User: A loop phenylalanine sits amid the nanobody contact site on my target, a DUF2922 domain-containing protein from Clostridium.

The target sequence is: MEYSLSLVFLNTIGSKSALTITDVKQSISADEVKALMNLIIEKDFFLTSKGSFVKPYSAQLVQREVTKFEVK

The starting nanobody is: QVQLQESGGGLVQAGGSLRLSCAASGNIDAAYDMGWYRQAPGKEREFVAAIIDGSIRPYADSVKGRFTISRDNAKNTVYLQMNSLKPEDTAVYYCASEGRKYWGQGTQVTVSS

A model of the two together, with the target as the first chain:
Amino acid sequence: MEYSLSLVFLNTIGSKSALTITDVKQSISADEVKALMNLIIEKDFFLTSKGSFVKPYSAQLVQREVTKFEVK
Amino acid sequence: QVQLQESGGGLVQAGGSLRLSCAASGNIDAAYDMGWYRQAPGKEREFVAAIIDGSIRPYADSVKGRFTISRDNAKNTVYLQMNSLKPEDTAVYYCASEGRKYWGQGTQVTVSS
Repeated sequence: MEYSLSLVFLNTIGSKSALTITDVKQSISADEVKALMNLIIEKDFFLTSKGSFVKPYSAQLVQREVTKFEVK
Repeated sequence: QVQLQESGGGLVQAGGSLRLSCAASGNIDAAYDMGWYRQAPGKEREFVAAIIDGSIRPYADSVKGRFTISRDNAKNTVYLQMNSLKPEDTAVYYCASEGRKYWGQGTQVTVSS
């Protein structure tokens, strides 16, 4: 099982920008996601053509499952 | 107070791979958060990927699944592995640290069709 977060933020111009965080734990809580999104905003590391991130918009935990078949 | 030096850029055919490096020297505390940005001709500089707070690895959606950021703490070096490259990835790639306060010189990546 592989887990990632799909995070959407509002920019300074009021549009949306998305980030993907890979390799997150299955048990990540809503409070941990909120803290992460606020940390990302506070860090102001994420320059976009539409300005800085100003507040969270949405967050999804995405689960990926891979089944491999032996076909020799 | 921190110096960032990029390397690994070049010309590559579409579908190919490149690995960029960014070595930090000087005050390495200012290189705790490091990331990659790119600027294509006629466009504004945009975020690509970063390592923040020691382990959090955000990616822009345009590169997710194709690019992987990693760090060698012993060498104070951050890497960007770029796979499945497209002509749209053509840009000067910049390394940055500490909230975009310190920047490297940039390294050119050109992806031909």

How do the two meet?

Advisor: That residue is target Phe45, and binder Asp33, Tyr37, Ala50, Ile52 and Arg100 gather around it. Beside it, Asp33 forms a salt bridge with target Lys43, and Arg100 forms one with target Asp44. The binder's CDR2 runs along a target strand, where Tyr59 makes a backbone hydrogen bond with target Thr20. Numbering is sequential along each chain and follows no antibody scheme.

All structures and binding changes here come from a computational model that assesses predicted interfaces, and none is measured. Each variant is compared with the parent sequence, meaning the best design so far.

User: What does Ser97Thr in CDR3 do?

Advisor: Predicted binding is about the same, so Ser97 stays. Threonine adds a methyl group but, like serine, only grazes target Phe45. Neighbouring binder Glu98 gains contact with that ring and a salt bridge to target Lys43, without a net benefit.

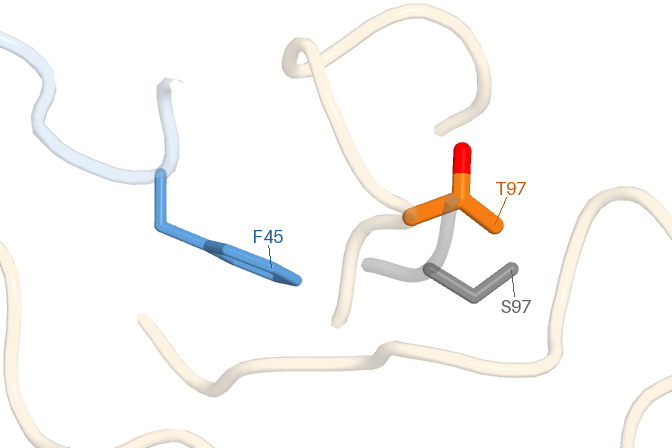
Ser97Thr is shown beside target Phe45, with the old side chain gray, the new one orange and the target blue. The close-ups each come from a single predicted structure, whose polar contacts are dashed; some don't hold up in repeat predictions, and the text doesn't count them.

User: How about Ile52Met/Tyr59Thr/Arg100Ala?

Advisor: This variant is predicted to bind far worse. In the parent sequence, Ile52 lies against target Phe45 and Phe46, Tyr59 rests on target Thr22, and Arg100 pairs with target Asp44. Alanine cannot keep that charge pair, but the variant has no reliable modelled placement, and no single substitution can be blamed.

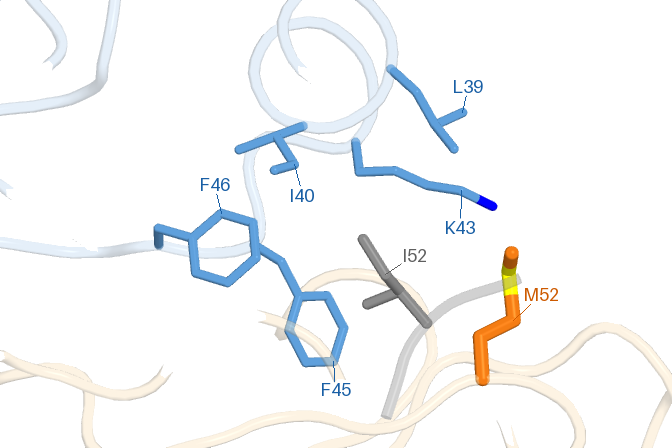
Ile52Met is overlaid on the parent pose, near target Leu39, Ile40, Lys43, Phe45 and Phe46.

User: And Met34Ile in CDR1?

Advisor: It is predicted to be tolerated, with no real change, and is not kept. Either hydrophobic side chain makes only glancing contact with target Phe45. A backbone hydrogen bond between binder Phe47 and target Leu47 disappears at no evident cost.

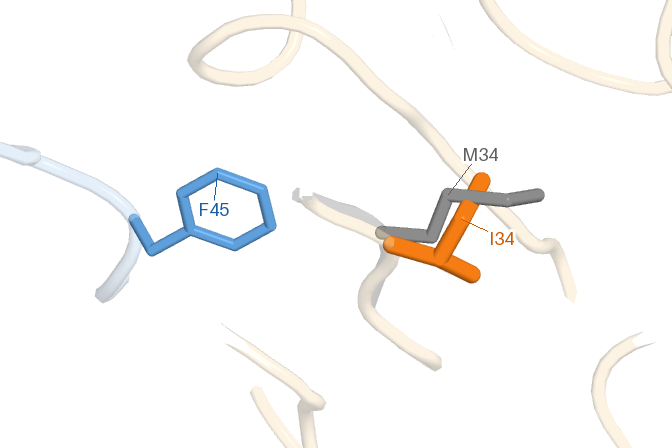
Met34Ile is shown with target Phe45.

User: What happens with Asp33Pro/Met34Val/Tyr59Ala?

Advisor: Computed binding goes down sharply, and the model cannot place the binder with confidence. Proline removes the charge that pairs with target Lys43 and may distort CDR1, while alanine removes the ring at position 59, beside target Thr22. Either could matter, and Val34 cannot be excluded.

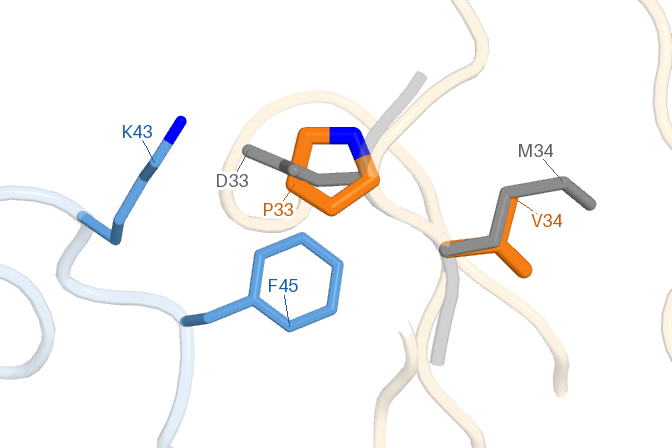
Asp33Pro/Met34Val is superimposed on the parent pose beside target Lys43 and Phe45.

User: What about Gly35Lys/Ile56Phe/Tyr59Thr/Ser97Leu?

Advisor: Predicted binding is much weaker. Gly35 and Ser97 originally just brush target Phe45, Ile56 sits against target Ile21 and Leu36, and Tyr59 lines the target strand. The added bulk and charge may fit poorly, or the lost tyrosine may matter, but there is no dependable structure to check.

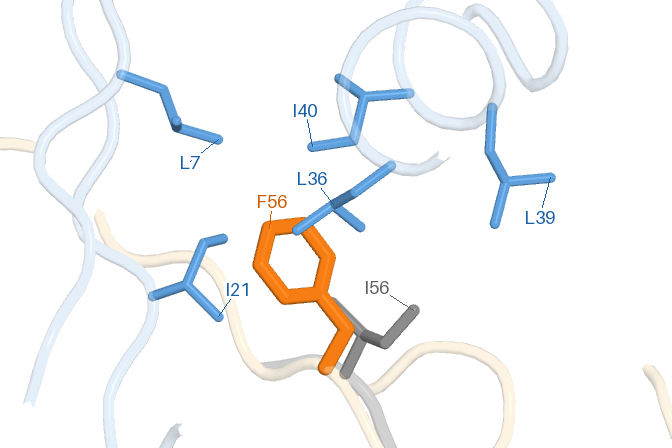
Ile56Phe is laid onto the parent pose among target Leu7, Ile21, Leu36, Leu39 and Ile40.

User: What does Gly35Tyr in CDR1 do?

Advisor: It is predicted to bind far better, and this variant becomes the parent sequence. Glycine hardly reaches target Phe45, whereas tyrosine packs against it, probably filling vacant space with an aromatic surface. The surroundings adjust: binder Phe47 and Pro58 now meet that target ring, Asp33 and Ala50 leave it, and Phe47 loses its backbone bond to target Leu47.

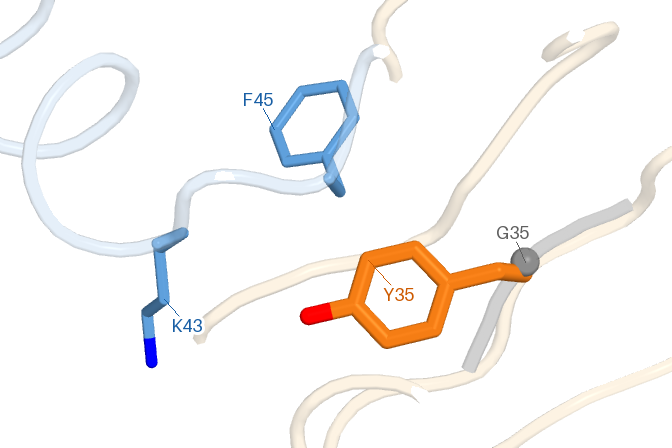
Gly35Tyr is shown with target Lys43 and Phe45.

User: And Tyr35Phe?

Advisor: Computed binding goes down, so Tyr35 stays. Both rings lie against target Phe45, and the contacts do not explain the difference. The hydroxyl apparently contributes something, although no hydrogen bond from it to the target is evident.

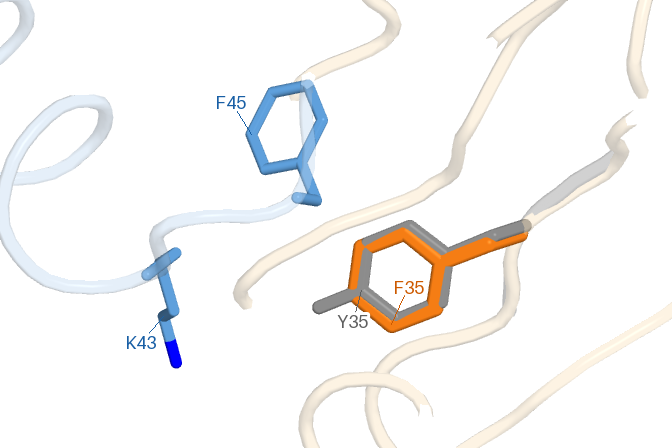
Tyr35Phe appears beside target Lys43 and Phe45.

User: How does Ile28Thr/Tyr32Arg/Tyr35Gly/Arg57Lys fare?

Advisor: It is far inferior by the score. Gly35 gives up the ring contact with target Phe45. Arg57 in CDR2 has a salt bridge to target Asp23, whereas lysine here only skims the adjoining strand. Positions 28 and 32 have no stable target contact before or after, so the losses at 35 and 57 are the likelier causes.

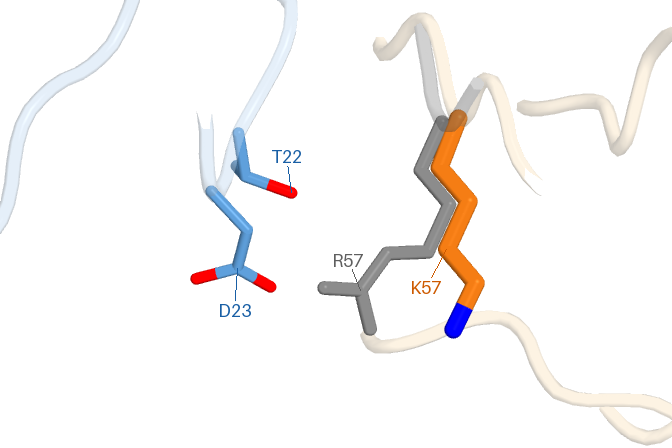
Arg57Lys is shown with target Thr22 and Asp23.

User: What about Ile52Leu/Arg57Thr/Tyr59Gln, all in CDR2?

Advisor: This variant is predicted to bind worse. Leu52 sits closer to target Lys43 and Phe45, Thr57 hydrogen bonds with target Thr22, and Gln59 keeps the backbone bond to target Thr20. However, the salt bridge to target Asp23 goes, as does the contact between binder Ile56 and target Ile21. The new hydrogen bonds may not repay those losses.

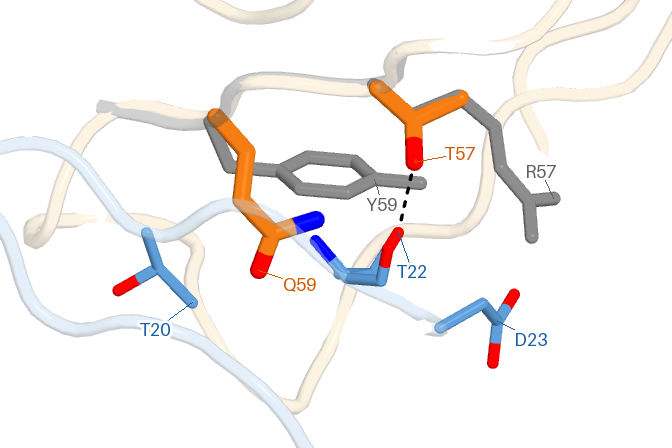
Arg57Thr/Tyr59Gln is drawn alongside target Thr20, Thr22 and Asp23.

User: And Ala31Ser/Met34Ile/Arg57Lys/Pro58Ala?

Advisor: Predicted binding is stronger, and all four substitutions enter the parent sequence. Lys57 keeps the salt bridge to target Asp23 and adds a backbone hydrogen bond with target Thr22. Ala58 gives up proline's packing against target Ile21 and Phe45, but may let CDR2 align better with the target strand. Binder Asp33 and Ile52 also settle against target Lys43. Positions 31 and 34 make no lasting target contact, and this variant alone cannot apportion the credit.

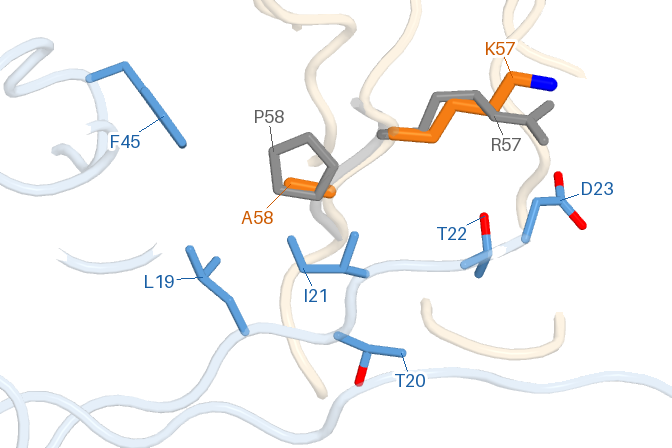
Arg57Lys/Pro58Ala is shown along target Leu19 through Asp23, with target Phe45.

User: What does Ala30Ser in CDR1 do?

Advisor: Computed binding is essentially unchanged, and the parent sequence stays. Neither residue holds a contact with the target, so the added hydroxyl has no obvious partner there. Binder Ala50 slips off target Phe45 without a clear penalty.

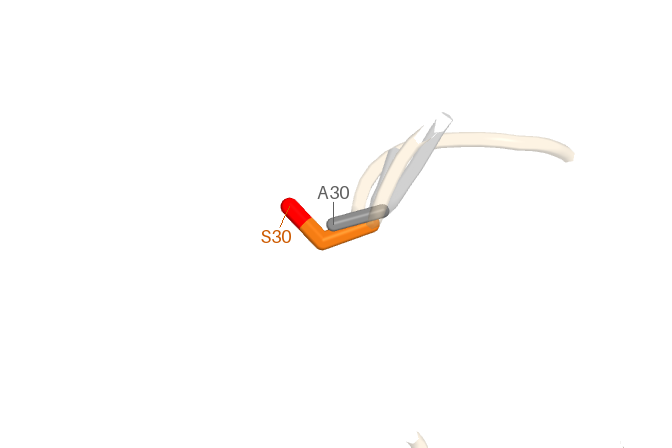
Ala30Ser is shown with no target residue near enough to draw.

User: How about Ala30Ser/Tyr32Ile/Tyr35Gly/Ser55Val?

Advisor: The combination is predicted to be damaging. Positions 30, 32 and 55 have no consistent target contact in either form. That leaves the loss of Tyr35 packing against target Phe45 as the most plausible cause, though it is not isolated here.

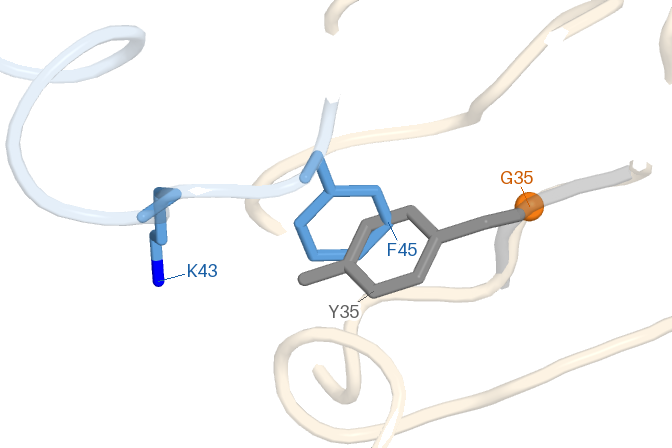
Tyr35Gly is drawn with target Lys43 and Phe45.

User: And Tyr35Gly alone?

Advisor: Predicted binding is weaker, which shows the tyrosine's own contribution. Target Phe45 loses its packing with both position 35 and binder Phe47, and the salt bridge from Lys57 to target Asp23 also goes. Asp33 moves against target Phe45 and Arg100 against target Leu47, but these contacts seem a poor replacement for the ring.

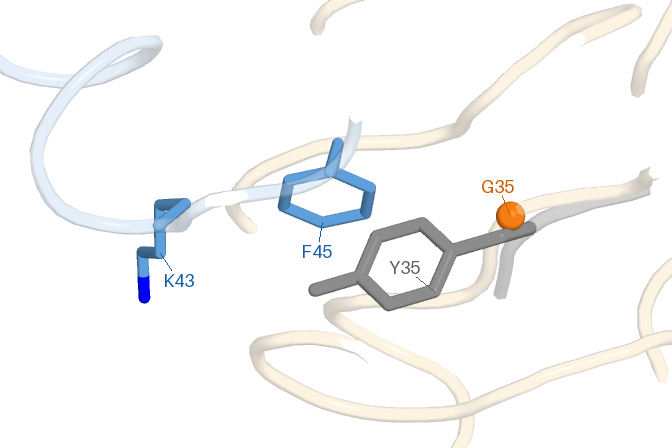
The lone Tyr35Gly substitution appears beside target Lys43 and Phe45.

User: What happens with Ala30Ser/Tyr32Met/Tyr35Gly/Ala58Leu?

Advisor: Computed binding goes down steeply. Leu58 reaches target Ile21 and Ile40, making more hydrophobic contact than alanine, but the Tyr35 packing and the salt bridge to target Asp23 are lost again. The drop exceeds that of Tyr35Gly alone. Since positions 30 and 32 stay off the interface, bulk at 58 may add to the harm.

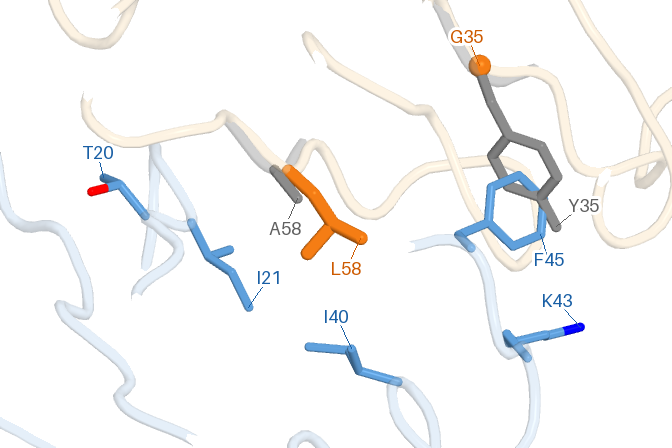
Tyr35Gly/Ala58Leu is shown with target Thr20, Ile21, Ile40, Lys43 and Phe45.

User: What does Ala58Pro do by itself?

Advisor: It is inferior by the score, so Ala58 stays. Proline regains its contacts with target Ile21 and Phe45, but binder Ala50 and Ile52 lose theirs with that phenylalanine. Its rigid ring may hold CDR2 in a less suitable shape, so that closer packing at one position costs the neighbours.

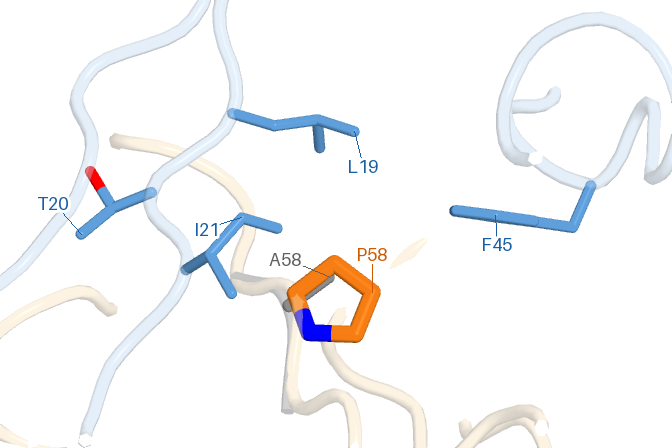
Ala58Pro is drawn with target Leu19, Thr20, Ile21 and Phe45.

User: How does Asp33Tyr/Tyr35Phe/Tyr59Asp/Arg100Tyr fare?

Advisor: It is predicted to bind much worse, and no trustworthy complex emerges. Tyrosines at 33 and 100 cannot form the salt bridges to target Lys43 and Asp44. Position 35 also loses its hydroxyl, and a short acid replaces the ring beside target Thr22. Their separate effects are unknown.

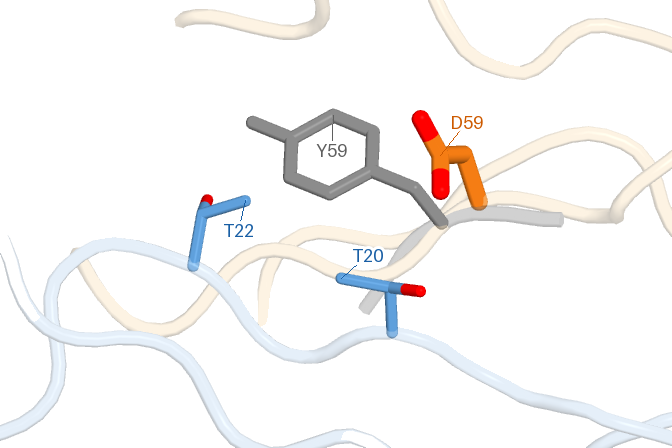
Tyr59Asp is overlaid on the parent pose next to target Thr20 and Thr22.

User: What about Ala30Ser/Tyr32Met/Asp53Asn?

Advisor: Computed binding goes up, and all three substitutions join the parent sequence. In CDR2, Asn53 makes a hydrogen bond to target Lys43 in place of aspartate's salt bridge. That lysine already pairs with binder Asp33, so a neutral partner may avoid crowding negative charges. Ser30 and Met32, like their predecessors, make no persistent target contact, but they could contribute indirectly.

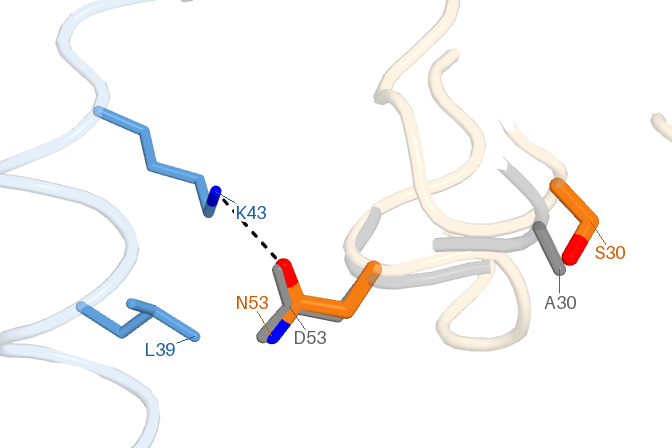
Ala30Ser/Asp53Asn is shown with target Leu39 and Lys43.

User: And Lys57Phe/Ala58Phe/Arg100Asn?

Advisor: Predicted binding is far weaker. In the parent sequence, Lys57 bonds through its backbone to target Thr22, Ala58 sits lightly on the same strand, and Arg100 pairs with target Asp44. Large rings may crowd the strand, and asparagine lacks arginine's charge, but the variant's placement is too uncertain to confirm either explanation.

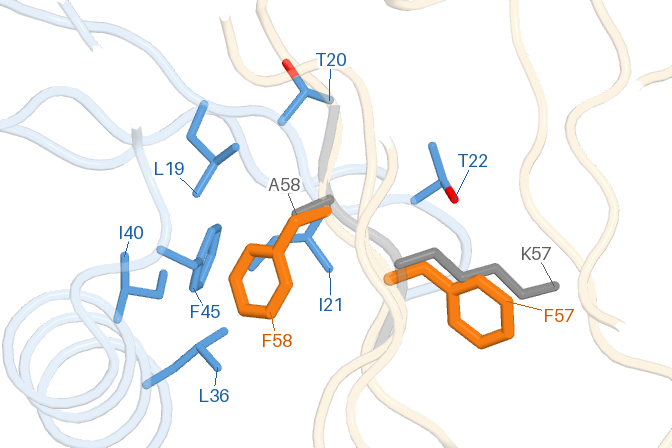
Lys57Phe/Ala58Phe is laid onto the parent pose near target Leu19 through Thr22, Leu36, Ile40 and Phe45.

User: What does Tyr35Gly/Asn53Asp/Ala58Pro/Glu98Asp do?

Advisor: It is predicted to be severely damaging. Gly35 loses the packing against target Phe45, and the shorter Asp98 in CDR3 loses glutamate's salt bridge to target Lys43. Asp53 regains a salt bridge to that lysine, and Pro58 meets target Ile21 and Phe46. Gly35 and Pro58 are each unfavorable alone in the earlier parent sequence, so both probably contribute.

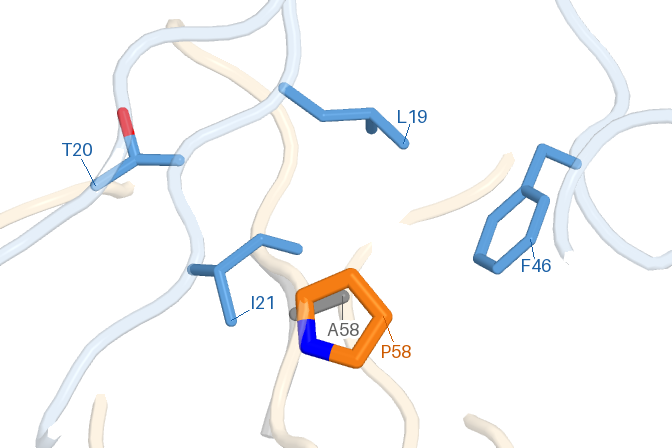
Ala58Pro appears with target Leu19, Thr20, Ile21 and Phe46.

User: Which design is best overall, and what does this target want?

Advisor: The best carries Ala30Ser/Ala31Ser/Tyr32Met/Met34Ile/Gly35Tyr/Asp53Asn/Arg57Lys/Pro58Ala. It is predicted to bind far better than the starting nanobody, with a confidently modelled interface.

Its sequence is: QVQLQESGGGLVQAGGSLRLSCAASGNIDSSMDIYWYRQAPGKEREFVAAIINGSIKAYADSVKGRFTISRDNAKNTVYLQMNSLKPEDTAVYYCASEGRKYWGQGTQVTVSS

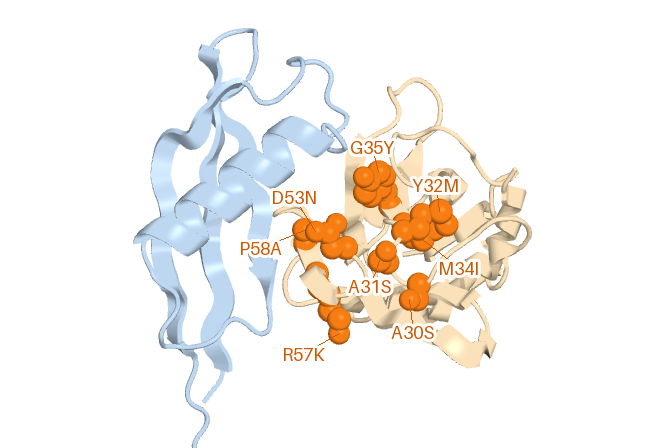
The whole final complex shows the target in pale blue and the binder in pale orange, with side chains that differ from the start as orange spheres.

The predictions most clearly favor tyrosine at binder position 35, against target Phe45, and alanine at 58, beside the target strand. Single substitutions support both. Binder Phe47, Ala50 and Ile52 complete the hydrophobic surround of target Phe45, Tyr37 hydrogen bonds to its backbone, and Ile56 covers target Leu36.

The polar preferences are less certain, because they rest on contacts and combined substitutions. The favored design offers target Lys43 the acidic Asp33 and Glu98 plus a neutral Asn53, and offers target Asp44 the basic Arg100. Lys57 and Tyr59 pair through their backbones with target Thr22 and Thr20.

The predictions argue against glycine or phenylalanine at 35, proline and probably bulky residues at 58, and combinations that strip the charges at 33 or 100 or replace Tyr59. They favor a binder that encloses target Phe45, matches the charges beside it, and lets CDR2 lie closely along the target strand.